# Changing a nanobody against a dinitrogenase iron-molybdenum cofactor protein

A tyrosine on one of the target's strands marked the binding site, flanked by glutamates, a hydrophobic patch and a loop. The target was a dinitrogenase iron-molybdenum cofactor protein from Eubacteriales, and the binder was a nanobody. Every structure here, and every gain, loss or tie, was computed rather than measured.

Target sequence: MKIAVTYENEQIFQHFGHCEAFKVYEVENSKVLSSQVVGTGGSGHEALAVFLKNLGVETLICGGIGGGARTALAQAGIELYPGASGNADEAVDALLKGNLAYDPDTMCNHHHEGGEHSCHGHGGSCSH

Starting nanobody: QVQLVESGGGLVQPGGSLRLSCAASGFPISKALMTWVRQAPGKGPEWIADIILKLPKYRDDSTKGRFTISRDNAKNTLYLQMTSLKPEDTALYYCTARRGIRSLGDEATEYRGPGTQVTVSS

Predicted starting complex, target first:
């Protein structure tokens, strides 16, 4: 299966809609077999979701992400791990061990205070 | 609010089959590492199988040959299908879930159910 990470300089990139590259990992038996950095060639959440789908990506790790992007990724059948930060390779390894630190409550509607859906200062990265 | 509840255990003859269920509430199992563990009386816990995403993993080839881990994300339920059961499979079987959710803290990231007893005897 293929896992992608929004990627810049070894790190998880924090703005999904502005992402210029993904690091795509091929995984089998909970092991990373190979990885490559792939440039997006475009922007906007619908174009990026189609790009990931066409690459055969099934799972995405990202930082901040808005509702429109979530909808586009869900329509593409991509499982989402949002609100992650730090090294991309380490995030993939942590995901496979069930240890990835991420925030499933996406809605950083940058000016809203959600209950269980906390936007922990990810406001700049929450786009709709 | 996170809860795991196992069912489907019972008494079965050698060579028989059982399907264990682990019903989860309070979180989506689709995003967690879900694990089956068993513990026989007087023995330490024994990891059987786990699943993350679409990636099942088994303790060994013998376990893979007789046991199948699966899940139904719509029902938020983990399964262990067991076949060709042997007396040495007698144990308490329980599921665990690991979630790496930063806002929940360490205690909130790992959960275990009370288990369901499997007894294989003639």
């Amino acid at each position: 299966m293929k896992i992608a990470v929004t990627y810049e300089n070894e790190q998880i990139f924090q703005h999904f809609g502005h992402c210029e590259a993904f690091k795509v990992y091929e995984v089998e038996n909970s092991k990373v077999l190979s990885s490559q950095v792939v440039g997006t060639g475009g922007s906007g959440h619908e174009a990026l979701a189609v790009f990931l789908k066409n690459l055969g990506v099934e799972t995405l790790i990202c930082g901040g992400i808005g509702g429109g992007a979530r909808t586009a990724l869900a329509q593409a059948g991509i499982e989402l791990y949002p609100g992650a930060s730090g090294n991309a390779d380490e995030a993939v390894d942590a995901l496979l061990k069930g240890n990835l630190a991420y925030d499933p409550d996406t809605m950083c509607n940058h000016h809203h205070e959600g209950g269980e859906h906390s936007c922990h200062g990810h406001g700049g990265s929450c786009s709709h | 609010q996170v809860q795991l509840v196992e069912s489907g255990g019972g008494l079965v003859q050698p060579g028989g089959s059982l399907r264990l269920s682990c019903a989860a509430s309070g979180f989506p199992i689709s995003k967690a590492l879900m694990t089956w563990v068993r513990q026989a009386p007087g023995k330490g816990p024994e990891w059987i199988a786990d699943i993350i995403l679409k990636l099942p993993k088994y303790r060994d080839d013998s376990t893979k040959g007789r046991f199948t881990i699966s899940r139904d994300n719509a029902k938020n339920t983990l399964y262990l299908q067991m076949t060709s059961l042997k007396p040495e499979d007698t144990a308490l079987y329980y599921c665990t879930a690991r979630r790496g959710i930063r806002s929940l803290g360490d205690e909130a990231t790992e959960y275990r159910g009370p288990g369901t007893q499997v007894t294989v005897s003639s």

Numbering ran sequentially along each chain, without an antibody scheme. Initially, the binder's CDR1 lay against target Tyr81, CDR2 met target Met1 and Glu58, and CDR3 followed the loop around target Tyr102. Each mutant was made from, and compared with, the best design so far, called the template.

## R99Y/G100P/S103G

With R99Y/G100P/S103G in CDR3, the modelled interface deteriorated. Binder Gly100 had formed a backbone hydrogen bond with target Tyr102, whereas proline, which lacks an amide hydrogen, only rested against it. Binder Ile101 lost its packing on target Tyr102 and Pro104, and binder Lys31 its backbone bond to target Tyr81, although binder Arg102 gained a salt bridge to target Asp105. The loop may have shifted, but no single change could be blamed.

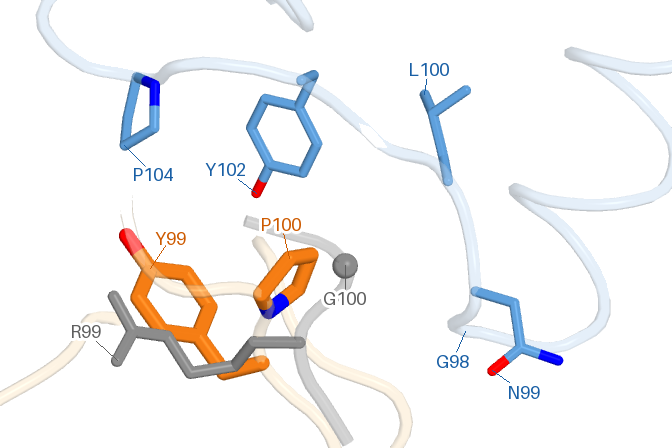
G100P and R99Y near target Tyr102 and Pro104, with old side chains gray, new ones orange and target residues blue. Only one of the repeated predictions is pictured each time, with dashes for its possible hydrogen bonds; some don't hold up in repeat predictions, and the text doesn't count them.

## K54F

The CDR2 mutant K54F came out far behind in the prediction. Binder Lys54 had formed a salt bridge with target Glu58, and with phenylalanine the nanobody could not be placed reliably. The acidic partner probably called for a positive charge.

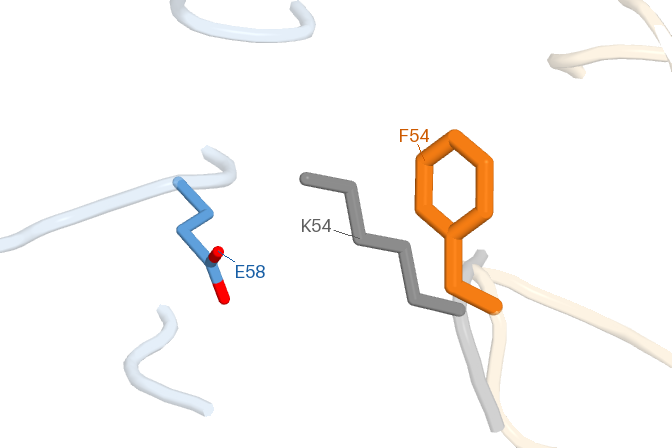
K54F beside target Glu58.

## L55M

L55M, in CDR2, improved the modelled interface and became the template. Methionine packed against target Met1 and Val27, just as leucine had. Its more flexible chain may have fitted this hydrophobic patch better, though the contacts alone did not explain the gain.

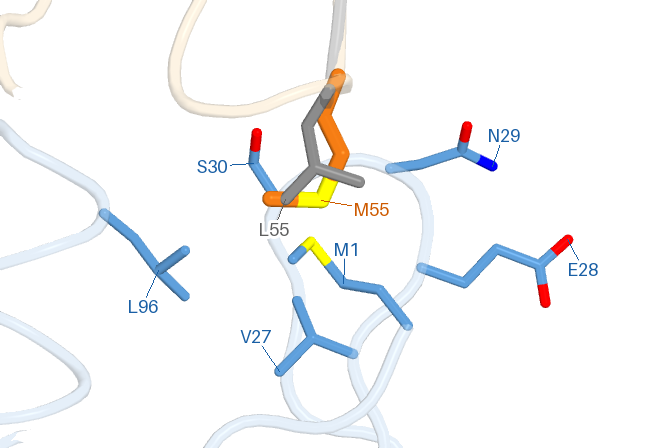
L55M with target Met1, Val27 and Ser30.

## K54R/R99E/G100R

Spanning CDR2 and CDR3, K54R/R99E/G100R came out ahead in the prediction, and all three changes were carried forward. Binder Arg54 preserved the salt bridge to target Glu58, while binder Glu99 only grazed the target, like its predecessor.

In the preceding template, binder Gly100 had merely brushed the target loop. Arg100 lay along target Asn99, Leu100 and Ala101, hydrogen-bonded to the Asn99 backbone and paired backbone to backbone with target Tyr102. That suggested G100R contributed, although this mutant did not isolate it.

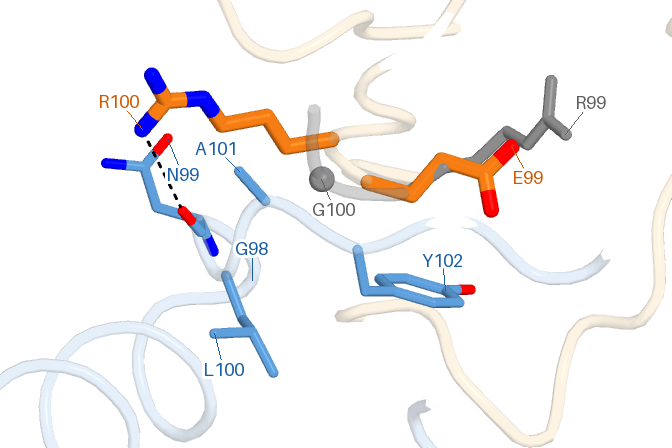
G100R and R99E along target Gly98 through Tyr102.

## R100L

The modelled interface deteriorated sharply with R100L in CDR3, and no dependable pose emerged. Leucine could not reproduce the arginine's side-chain hydrogen bond to the backbone of target Asn99, and its branched shape may have sat poorly against that loop.

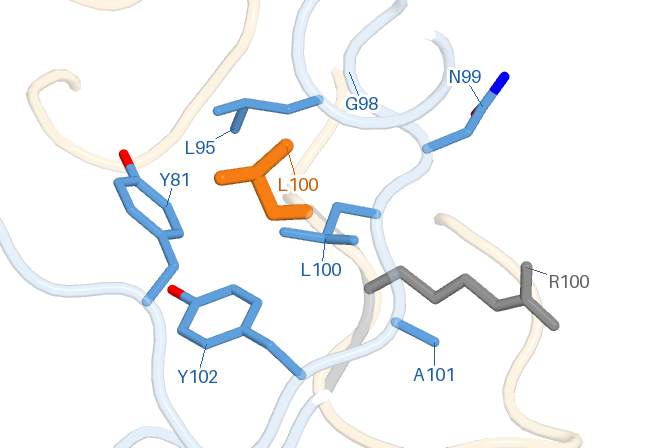
R100L near target Asn99, Leu100 and Ala101.

## K31R

K31R in CDR1 moved ahead in the prediction and joined the template. Lysine had already touched target Glu79, Tyr81 and Tyr102, hydrogen-bonded to the target Leu80 backbone, and bonded to Tyr81 through its own backbone. Arginine kept all of this, adding a salt bridge to Glu79 and a hydrogen bond to Tyr102. Its broad guanidinium group apparently reached partners on both the strand and the loop.

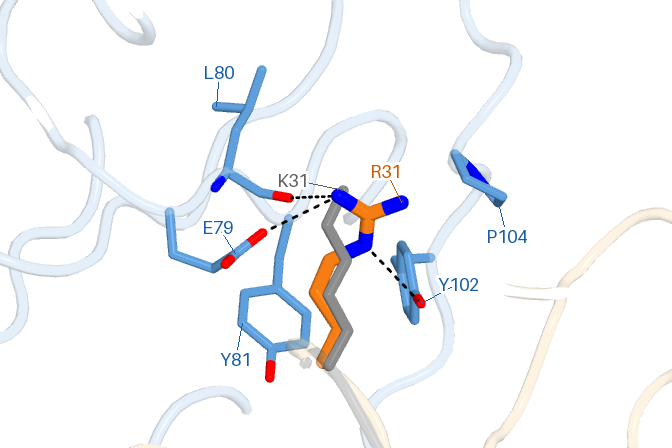
K31R among target Glu79, Leu80, Tyr81 and Tyr102.

## L53M

After the CDR2 change L53M, the modelled interface deteriorated. Leucine had nestled against target Met1, Thr59, Tyr81 and Leu95. Methionine reached target Ile3 but gave up Tyr81, suggesting that a branched side chain filled this spot better than a linear one.

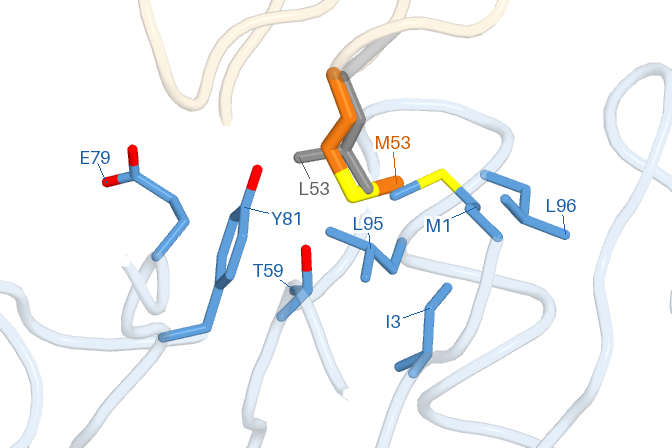
L53M with target Met1, Ile3, Thr59, Tyr81 and Leu95.

## R31F

The prediction put the CDR1 mutant R31F far behind, with its placement on the target uncertain. Phenylalanine offered neither a charge for target Glu79 nor side-chain hydrogen bonds for target Leu80 and Tyr102, a likely cause of the loss.

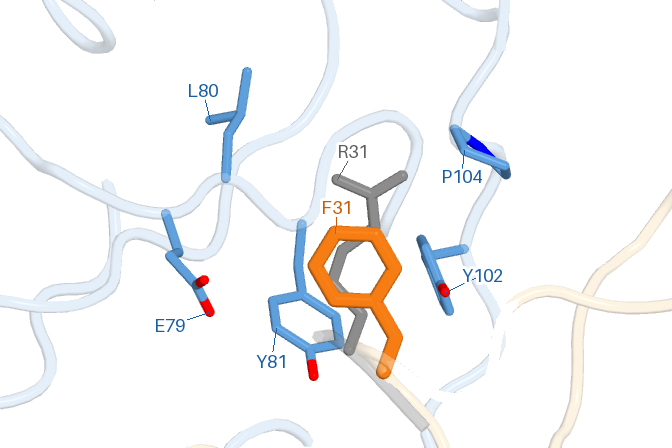
R31F near target Glu79, Tyr81 and Tyr102.

## R100G

R100G, restoring the original CDR3 glycine, fell behind in the prediction. The backbone bond to target Tyr102 survived, but the hydrogen bond to target Asn99 and the packing along Asn99 through Ala101 disappeared. This reversal isolated a benefit from binder Arg100. Glycine cost less than leucine had, perhaps because an empty space was easier to accommodate than an ill-fitting side chain.

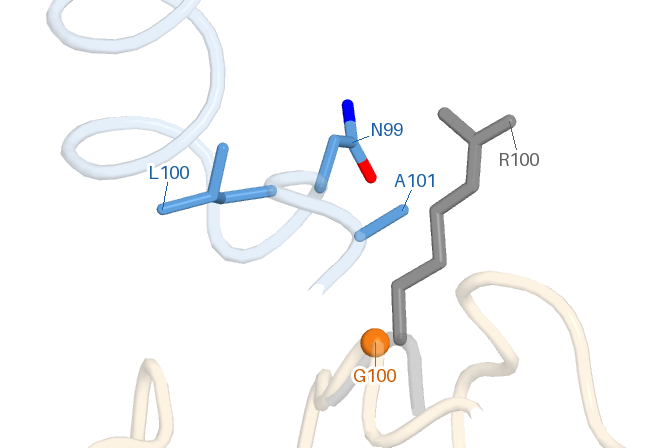
R100G beside target Asn99, Leu100 and Ala101.

## L33N

With L33N in CDR1, the modelled interface deteriorated greatly, leaving no trustworthy pose. Binder Leu33 had only skimmed target Lys97 and Gly98, so its contacts did not explain so large an effect. It may instead have supported the nanobody's own loops.

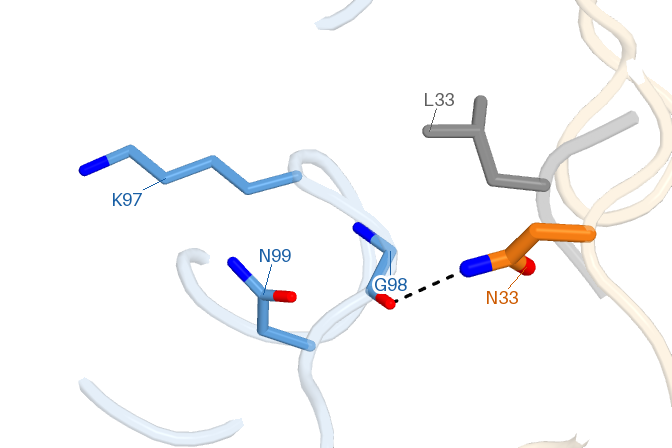
L33N near target Lys97, Gly98 and Asn99.

## S30G

The CDR1 mutant S30G finished about level in the prediction and was not retained. Serine's hydrogen bond to target Glu79 gave way to faint contact with Glu79 and Tyr81. That bond seemed dispensable, possibly because binder Arg31 also engaged the glutamate.

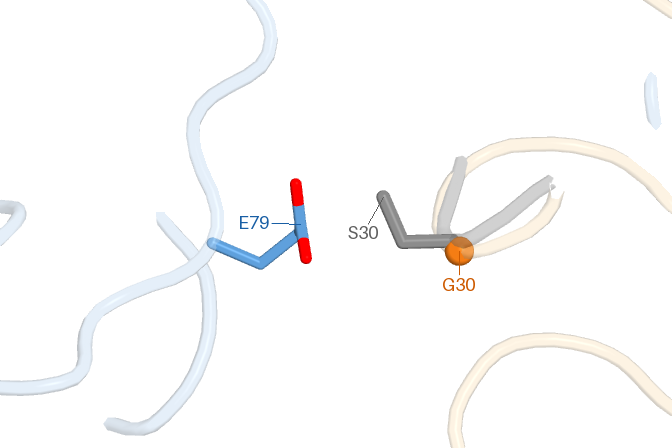
S30G beside target Glu79.

## A108L

A108L in CDR3 left the modelled interface about as good as before. Alanine had scarcely reached target Gly98 and Asn99, while leucine packed against Asn99. Added hydrophobic contact with this polar residue brought no evident benefit, and the template kept alanine.

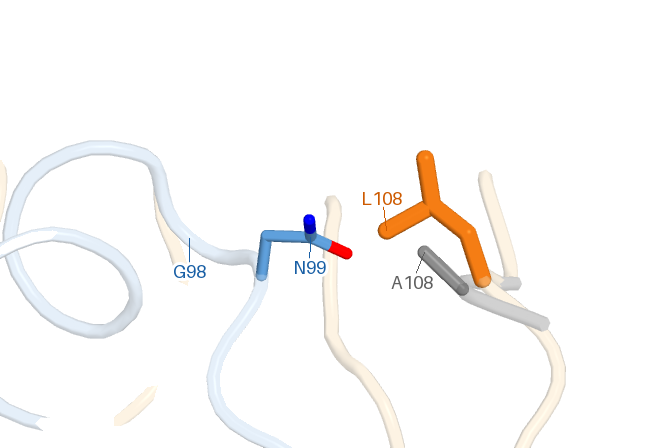
A108L near target Gly98 and Asn99.

## R31M

R31M in CDR1 came out behind in the prediction. Methionine lay against target Glu79, Leu80 and Tyr81 and kept the backbone bond to Tyr81, but lost arginine's salt bridge and side-chain hydrogen bonds. Binder Ser30 also let go of Glu79. A long nonpolar chain apparently replaced only part of arginine's role.

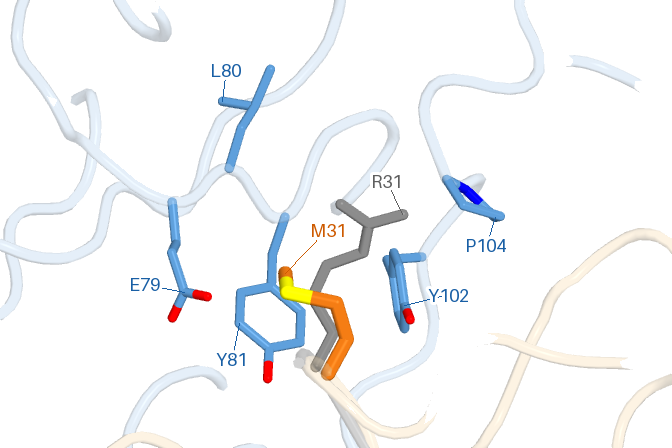
R31M with target Glu79, Leu80 and Tyr81.

## K57T

The prediction was essentially unchanged by K57T in CDR2, so the template stayed. Lysine and threonine each made only glancing contact with target Ser30, consistent with a position at the rim of the interface.

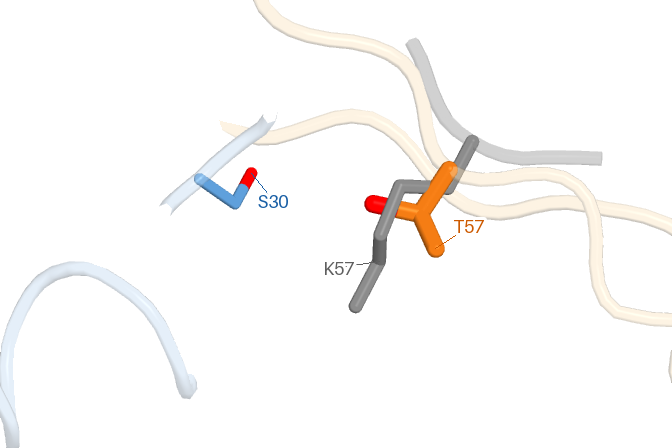
K57T beside target Ser30.

## R31Y

Under the CDR1 change R31Y, the modelled interface deteriorated severely. Tyrosine retained only the packing and backbone bond with target Tyr81, and binder Ser30 lost its bond to target Glu79. Both aromatic replacements fared worse than methionine, suggesting that a rigid ring added a poor fit to the loss of charge.

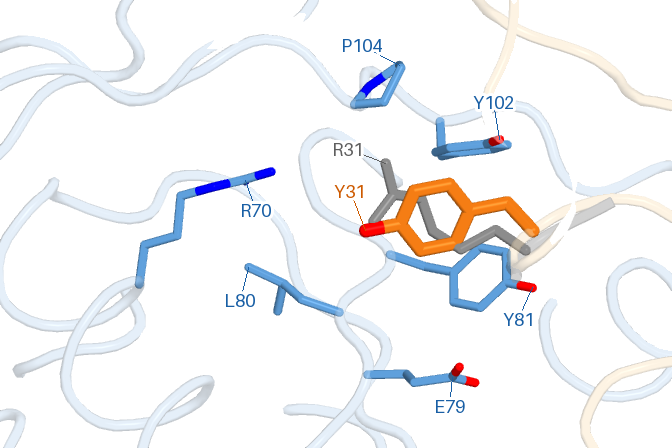
R31Y among target Glu79, Tyr81 and Tyr102.

## S30Y/R100M/R102F

S30Y/R100M/R102F, across CDR1 and CDR3, landed far behind in the prediction and gave no reliable pose. In the template, binder Ser30 had bonded to target Glu79, and both binder arginines had run along the loop bearing target Tyr102. Removing Arg100 was a plausible cause, given the other mutants there, but the three effects could not be separated.

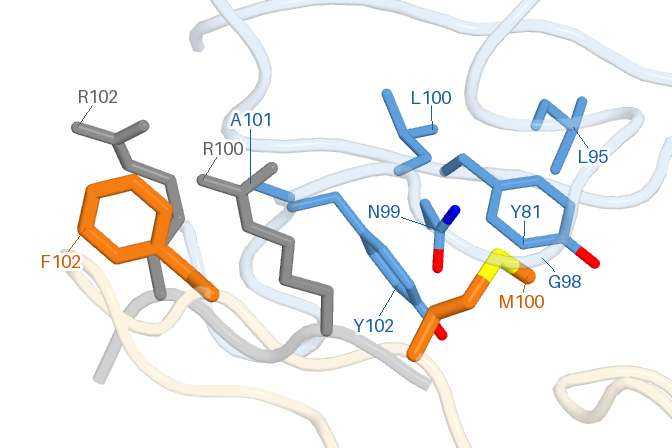
R100M and R102F near target Asn99, Ala101 and Tyr102.

## K31R/K54R/L55M/R99E/G100R

The best design overall carried these five changes. It came out far ahead of the starting nanobody in the prediction, with a confidently modelled interface.

Final nanobody: QVQLVESGGGLVQPGGSLRLSCAASGFPISRALMTWVRQAPGKGPEWIADIILRMPKYRDDSTKGRFTISRDNAKNTLYLQMTSLKPEDTALYYCTARERIRSLGDEATEYRGPGTQVTVSS

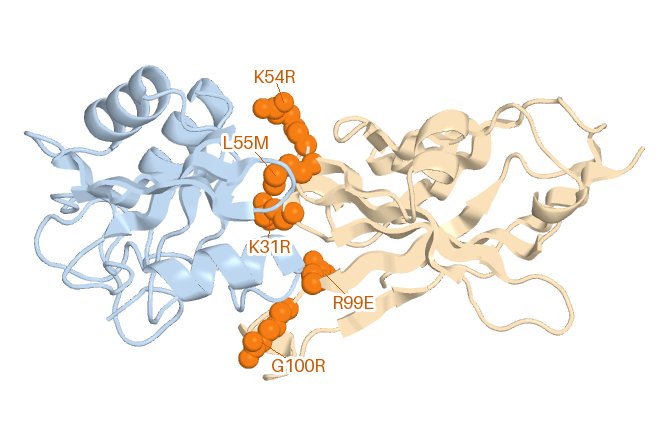
The final complex, with the target pale blue, the binder pale orange and side chains differing from the start as orange spheres.

## What the target wanted from a binder

The predictions favored arginine at binder positions 31 and 100, where a long side chain could both pack and donate hydrogen bonds. Arg31 engaged target Glu79, Leu80, Tyr81 and Tyr102. Arg100 followed target Asn99 through Ala101, while binder Ile101 and Arg102 continued along that loop through packing and backbone pairing.

In CDR2, they favored a positive charge at 54 opposite target Glu58, and hydrophobic side chains around target Met1: leucine at 53 and methionine at 55. The same leucine-to-methionine change had opposite effects at these two positions, so shape appeared to matter as well as hydrophobicity.

They disfavored aromatic residues or methionine at binder position 31, phenylalanine at 54, leucine or glycine at 100, and asparagine in place of Leu33, despite its light contact. The single changes at binder positions 30, 57 and 108 made little predicted difference.